# An antibody Fv against a peptidase S24-like protein

## The starting interface

The starting design was an antibody Fv set against several strands and loops of a peptidase S24-like protein. All structures and binding outcomes described here were computed, and none was measured in an experiment.

Target sequence: MGALDAVAARVAAGAEVEFRPSGSSMVPLIRSRQVVAVAPVDPAGLAVGDIVLARVAGTMYLHLVSALEPARRRVQISNNRGRVNGWTGHDRVFGICVAVDGAPRPGAAAKVR

Starting design: VH: QVQLQESGPGLVKPSETLSLTCTVSGFSISKSVLHWVRQAPGKGLEWLGVIFGGKITFYNTPFTSRLTISVDTSKNQFSLKLSSVTAADTAVYYCARQAVDTIAHWGQGTLVTVSS VL: EIVLTQSPDFQSVTPKEKVTITCRASQSVDDNLHWYQQKPDQSPKLLIKHATDLESGIPSRFSGSGSGTDFTLTINSLEAEDAATYYCQQMYDIPKTFGQGTKLEIK

A model of the two together, with the target as the first chain:
Amino acid sequence: MGALDAVAARVAAGAEVEFRPSGSSMVPLIRSRQVVAVAPVDPAGLAVGDIVLARVAGTMYLHLVSALEPARRRVQISNNRGRVNGWTGHDRVFGICVAVDGAPRPGAAAKVR
Amino acid sequence: QVQLQESGPGLVKPSETLSLTCTVSGFSISKSVLHWVRQAPGKGLEWLGVIFGGKITFYNTPFTSRLTISVDTSKNQFSLKLSSVTAADTAVYYCARQAVDTIAHWGQGTLVTVSS
Amino acid sequence: EIVLTQSPDFQSVTPKEKVTITCRASQSVDDNLHWYQQKPDQSPKLLIKHATDLESGIPSRFSGSGSGTDFTLTINSLEAEDAATYYCQQMYDIPKTFGQGTKLEIK
């Protein structure tokens, strides 16, 4: 179980979780060692540009919503370098990033469950 | 109805900043994925960059130091600024809107000539 | 960067003929490959999305096939208004890239 899977389990249980993600795929929105806060999400409220904790084809990501298809209840996930990870269903979107190093992400709080 | 229209000066001097505006209607910029694409005369299409939800930008690699894409949601506009232009930046510039995950709606294009 | 290479660069064609244009990607783009038509002095027009899906309002003589790295646009019975330049385009990765274009002219 990777670190993001553990975060997803806690967020699915209704907790807001703070942690330090690793990697450079979300630079400059999230730099390695910055503290992010992830809260439970209502996926129906998601917009392009939101940062979500989601599983795509078995892999957990903390990445961007790059497209929406509400009629099919799915969202496209991409990293912050523009690489598409794939489409995933609303039931595989576990949380939304609400803050980075204590700075709130605009509009994210309105989507918390 | 979705509409996009580019506007700006048709002539820009070398070393100056090319500045274009896309005026939009029929959709919300803050909920959209919007692109700039250009085409030099007689050449192919070149993707410049994208803005997601009015906030998050990606730029094509050669332009990362010179290109800024920004929005003004109160005016239903998004903009392109390209600094330090040369004759190689002479092109027709298009703004475009992504529908779901494809670039589906295009402006008319506007020619910008970089010349002394 | 994902390079898209089209073939041919240019083709002079007779109405009613079948035309095939190919696009090869330097790496897999899954089905995230789209086709555009551009007539002189006009904006590009989306023809086919996700390799095979005809855009609404596009005549059924247009079709697309392929996945991964090798893609084909087919015009089954060419009409005079199909004289244009055709581009493939990938949305899989940054930078989003276009093929170099295929110009079709009517004999």

Residues are numbered sequentially along each chain, not by an antibody scheme.

Heavy-chain V33 rested on target V48, heavy-chain F52 on target S66, and heavy-chain I56 on target L29, G49 and L64. Heavy-chain V100 and D101 both lay against target W87. The target loop from N80 to V84 was met by heavy-chain F58 and by light-chain Y92, D93, I94 and K96.

## CDR-H2 and CDR-L3

The first candidate, heavy-chain F52T, was predicted to be damaging relative to the starting design. The CDR-H2 phenylalanine had packed against target S66, and with threonine the complex had no reliable pose. A small, polar side chain probably could not cover the same surface as the ring.

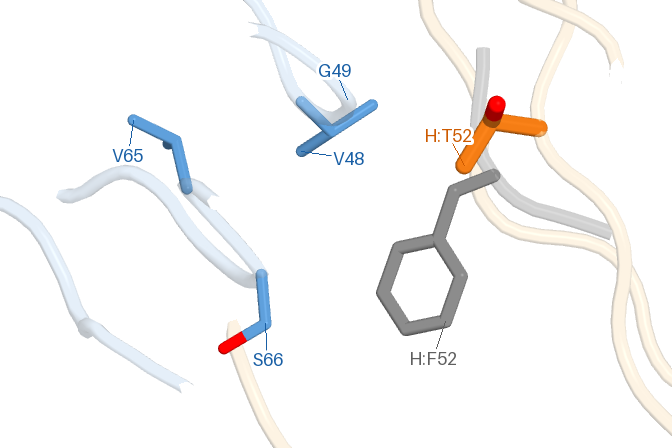
Heavy-chain F52T overlaid on the earlier pose, with the old side chain gray, the new one orange, and target V48, G49, V65 and S66 blue. The close-ups each come from a single predicted structure, whose polar contacts are dashed; the text counts only contacts that most of the models share.

Light-chain I94L, also made on the starting design, was predicted to be deleterious. Isoleucine in CDR-L3 had lain against target R81 and G82, whereas the leucine candidate could not be placed with confidence. The two residues match in size and differ in branching, which suggests that shape mattered beside this loop.

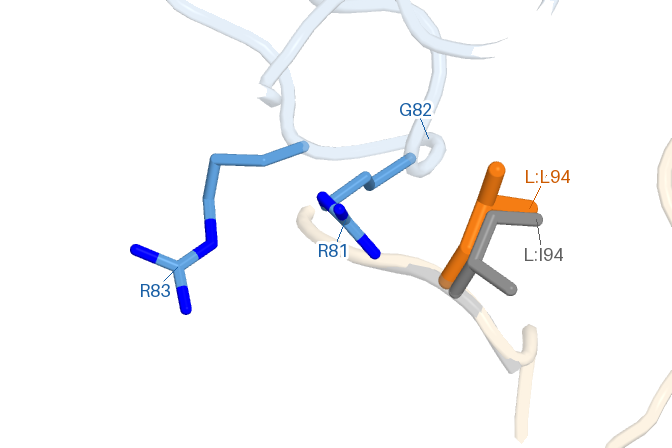
Light-chain I94L overlaid on the earlier pose, beside target R81, G82 and R83.

At the neighbouring position, light-chain D93W was predicted to be damaging. Aspartate had packed against target R83, formed a salt bridge with it and hydrogen-bonded to its backbone. Tryptophan gave no dependable pose, plausibly because a bulky, uncharged ring could not replace those polar interactions. The starting design remained the best design so far.

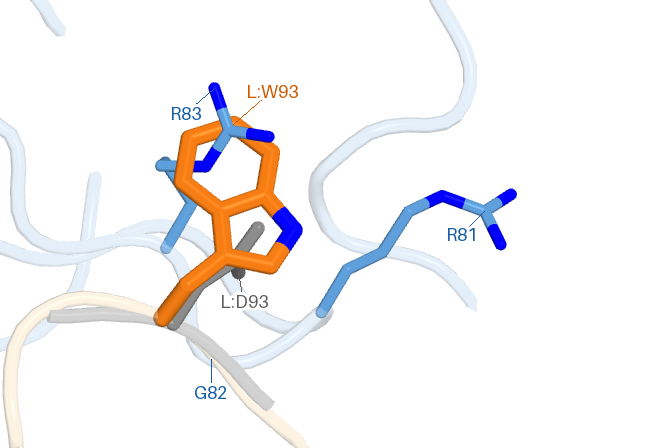
Light-chain D93W on the earlier pose, with target R81, G82 and R83.

## CDR-L1

The next candidate carried light-chain N32Y and was predicted to be strongly advantageous. Asparagine had only grazed target Q76 and V84, while tyrosine packed against V84 and W87. Its larger aromatic side chain appeared to reach a hydrophobic patch that the short amide had left mostly uncovered.

Contacts shifted elsewhere too, and may have contributed. Heavy-chain D101 gained a hydrogen bond to target Q76, and heavy-chain F52 lost its packing on target S66 while gaining G49. The edit was kept in all later candidates.

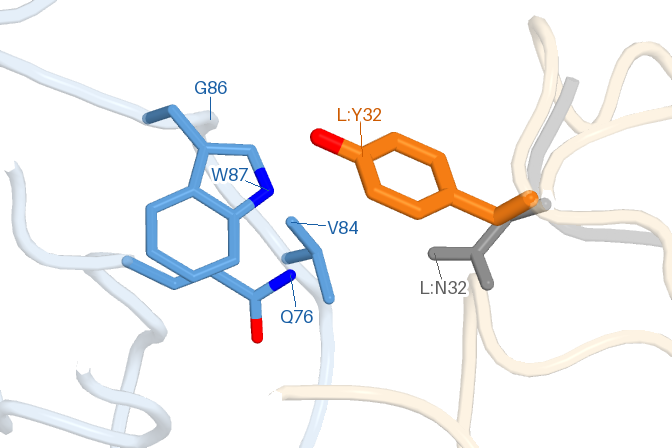
Light-chain N32Y with target Q76, V84, G86 and W87.

## The heavy-chain loops

Against this new best design so far, heavy-chain F52R was predicted to be severely deleterious. The phenylalanine had by now settled on target V48, G49 and L64, and the arginine candidate had no trustworthy pose. A flexible, charged side chain seems a poor match for that nonpolar patch. Together with the threonine result, this suggested a need for hydrophobic bulk.

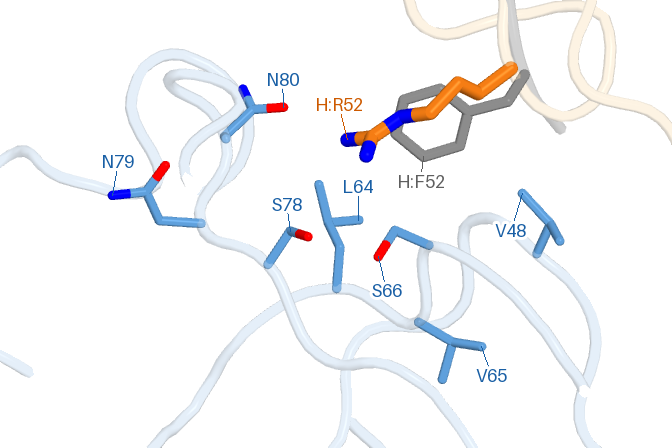
Heavy-chain F52R among target residues including V48, L64, S66 and N80.

For heavy-chain Q98R, in CDR-H3, the predicted effect was highly damaging. Glutamine had only brushed target S66 and A67, so lost contacts hardly explain the result. Arginine may have added length and charge where there was little room, though its placement was too uncertain to show this.

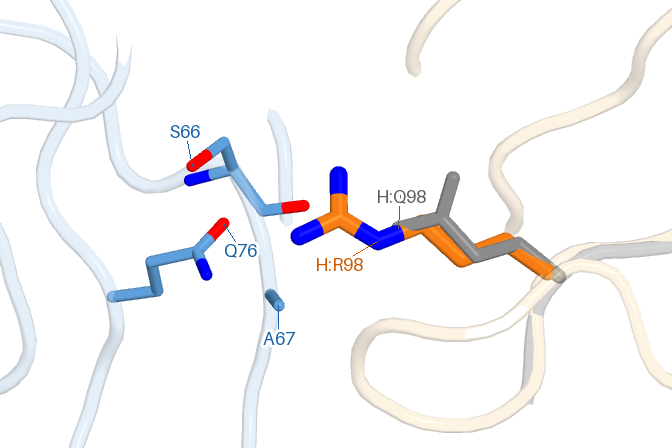
Heavy-chain Q98R overlaid on the earlier pose, near target S66, A67 and Q76.

Heavy-chain V100L, further along the same loop, was predicted to be strongly deleterious. Valine had sat against target W87, and leucine left the pose unresolved. Since both are hydrophobic, the compact shape of valine was probably important to the fit.

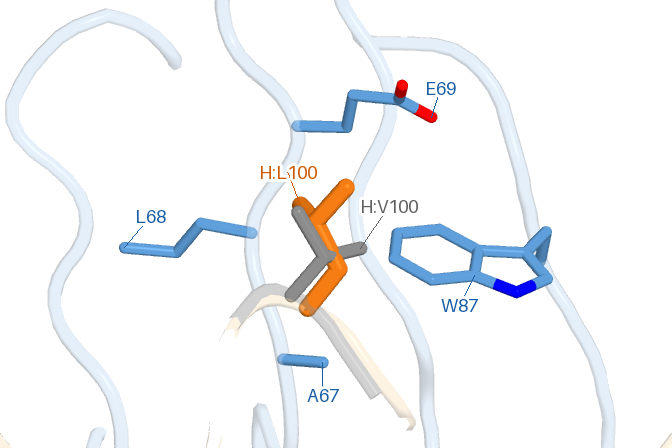
Heavy-chain V100L on the earlier pose, with target A67, L68, E69 and W87.

In CDR-H1, heavy-chain V33F was predicted to be very damaging. The original valine had made a nonpolar contact with target V48, and no reliable arrangement emerged with phenylalanine. The ring may have been too large for a spot that valine already filled.

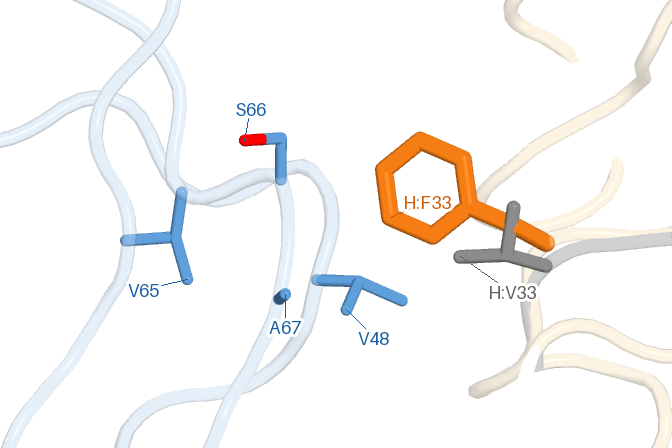
Heavy-chain V33F overlaid on the earlier pose, beside target V48, V65, S66 and A67.

## Polar contacts in CDR-L3 and CDR-H3

Light-chain Y92E was predicted to be severely damaging. Tyrosine had packed against target R83 while its backbone hydrogen-bonded to that of V84. Glutamate could in principle pair with the arginine, but this candidate could not be positioned confidently. The ring's broad surface seems to have mattered more than a complementary charge.

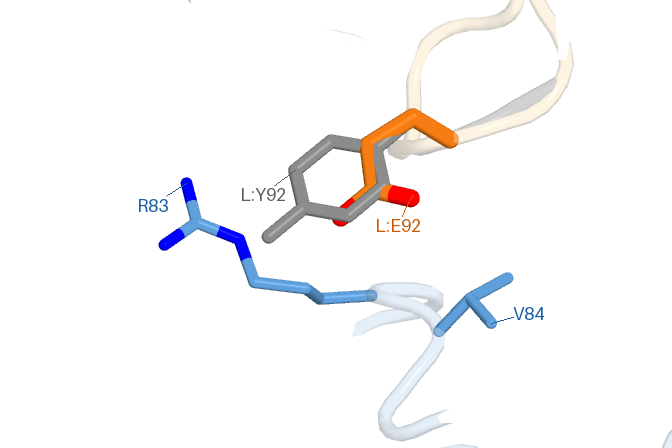
Light-chain Y92E on the earlier pose, with target R83 and V84.

A charge reversal, light-chain D93K, was predicted to be highly deleterious. In the best design so far, aspartate still packed against target R83 and formed a salt bridge with it. Lysine gave no dependable pose and would probably be repelled by this arginine-bearing loop. Like tryptophan earlier, it also removed a short, acidic side chain.

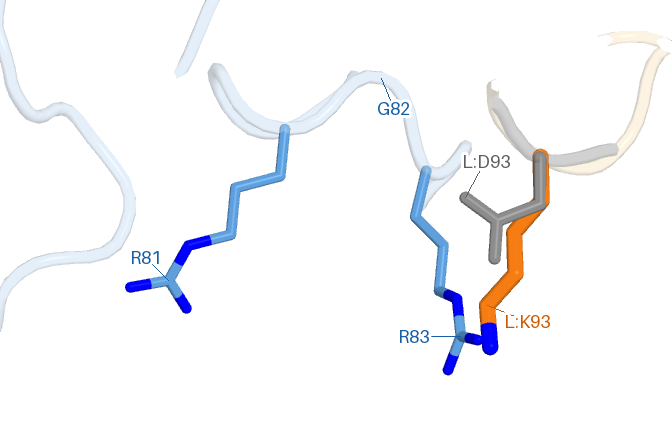
Light-chain D93K overlaid on the earlier pose, near target R81, G82 and R83.

The candidate with heavy-chain D101T was predicted to be strongly damaging. Aspartate had hydrogen-bonded to target Q76 and W87 and also packed against the tryptophan. With threonine the pose was uncertain. Its hydroxyl can form hydrogen bonds, but probably lacked the reach and geometry of the carboxylate.

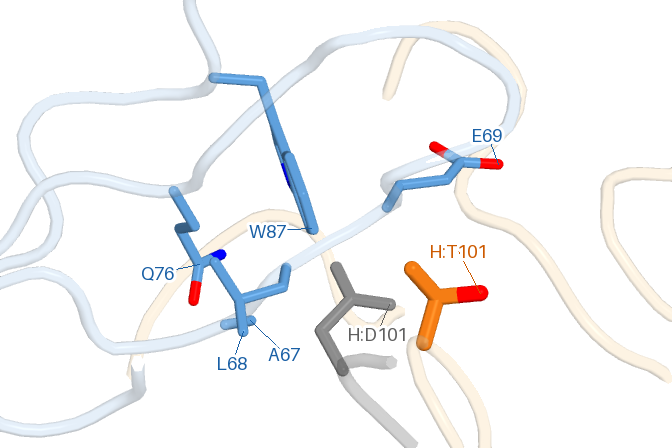
Heavy-chain D101T with target A67, L68, E69, Q76 and W87.

Light-chain K96N came next, with a predicted effect that was severely deleterious. Lysine had donated a hydrogen bond to the backbone of target G82. The asparagine candidate had no reliable placement, perhaps because the shorter side chain could not span the same distance.

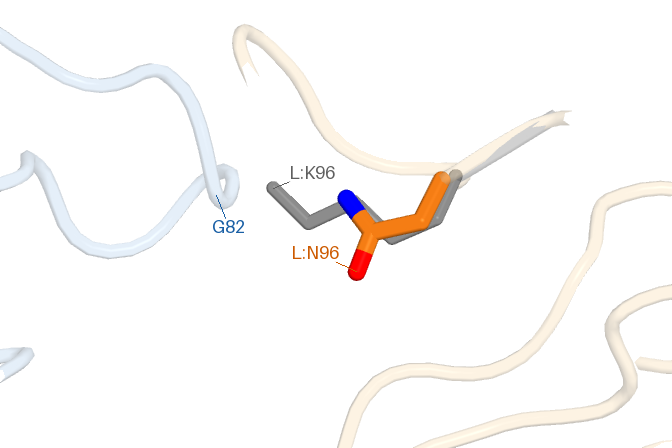
Light-chain K96N on the earlier pose, with target G82.

## Side chains beside target W87 and the N80–V84 loop

Heavy-chain V100D was predicted to be very damaging. Valine's contact with target W87 gave way to an unresolved pose. Burying a charge against the ring would be costly, and nearby target E69 might have repelled it. With the leucine result, this pointed to a need for a side chain both compact and nonpolar.

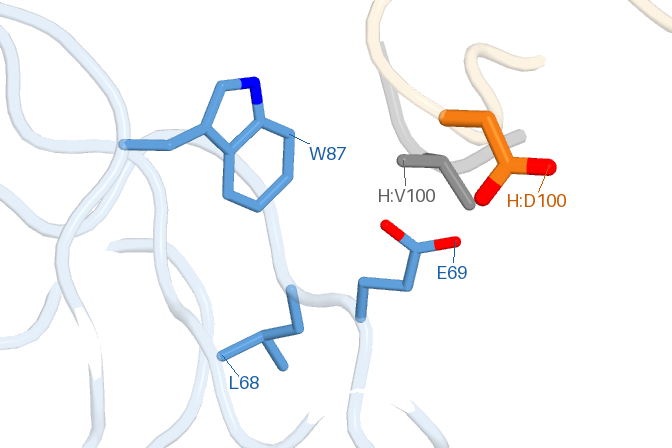
Heavy-chain V100D overlaid on the earlier pose, beside target L68, E69 and W87.

Light-chain I94S was predicted to be highly beneficial. In the best design so far, isoleucine had simply packed against target G82. Serine kept that contact and added a hydrogen bond between its own backbone and the glycine's.

The new bond did not involve the serine hydroxyl, so the likely gain was that a smaller side chain let the main chains meet. That would also fit the earlier result for leucine, which retained the bulk, although it was tried before light-chain N32Y. This candidate became the best design so far.

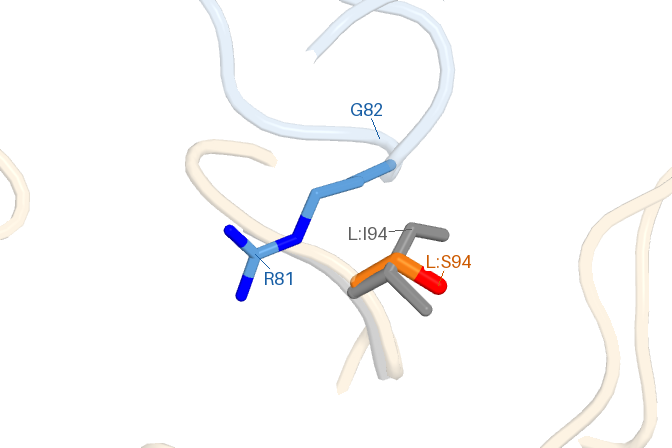
Light-chain I94S with target R81 and G82.

Made on that design, light-chain Y92H was predicted to be strongly deleterious. Tyrosine had been packing against both target R83 and V84, with its backbone hydrogen bond to V84 intact. Histidine yielded no trustworthy pose. Like glutamate, it probably offered too small and polar a surface to stand in for tyrosine.

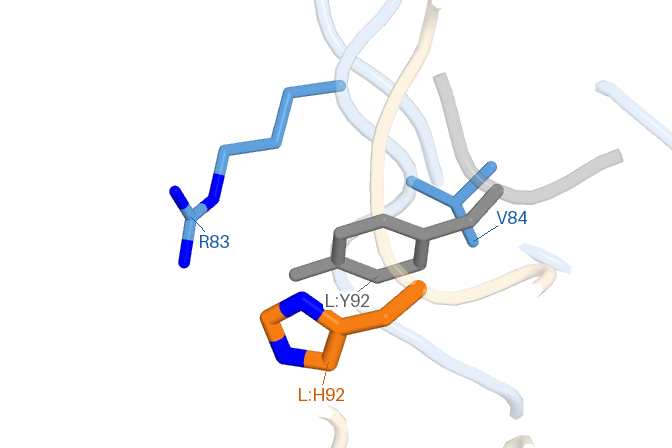
Light-chain Y92H on the earlier pose, with target R83 and V84.

## The whole interface

The best design overall carried light-chain N32Y and I94S, with the heavy chain unchanged. Together the edits were predicted to be strongly advantageous over the start, and the interface was modelled with confidence.

Final design: VH: QVQLQESGPGLVKPSETLSLTCTVSGFSISKSVLHWVRQAPGKGLEWLGVIFGGKITFYNTPFTSRLTISVDTSKNQFSLKLSSVTAADTAVYYCARQAVDTIAHWGQGTLVTVSS VL: EIVLTQSPDFQSVTPKEKVTITCRASQSVDDYLHWYQQKPDQSPKLLIKHATDLESGIPSRFSGSGSGTDFTLTINSLEAEDAATYYCQQMYDSPKTFGQGTKLEIK

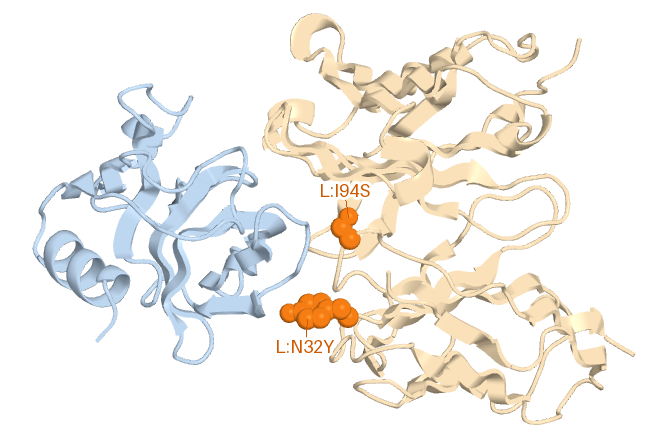
The final complex, with the target pale blue, the binder pale orange, and light-chain Y32 and S94 as orange spheres.

## What this target wants from a binder

Around target W87, the predictions favored an aromatic side chain at light-chain 32 that also covered target V84, a compact valine at heavy-chain 100, and an aspartate at heavy-chain 101 hydrogen-bonding to target Q76 and W87. The nonpolar patch of target L29, V48, G49 and L64 was served by heavy-chain V33, F52 and I56, with a small hydrophobic residue preferred at 33 and a ring at 52.

Along the target's N80–V84 loop, the predictions favored hydrogen bonds to the backbone, made by light-chain Y92, a small S94 and a long K96. Aspartate was preferred at light-chain 93, although in the final model it packed against target R83 without the earlier salt bridge. Heavy-chain F58 also covered this loop but, like heavy-chain I56, was never varied.

The edits to avoid, as predicted, were added bulk at heavy-chain 33 or 100 or light-chain 93, new or reversed charges in the interface, and replacement of the contacting rings or hydrogen-bonding side chains with shorter residues. Those candidates lacked reliable poses, so the reasons offered for them are inferences.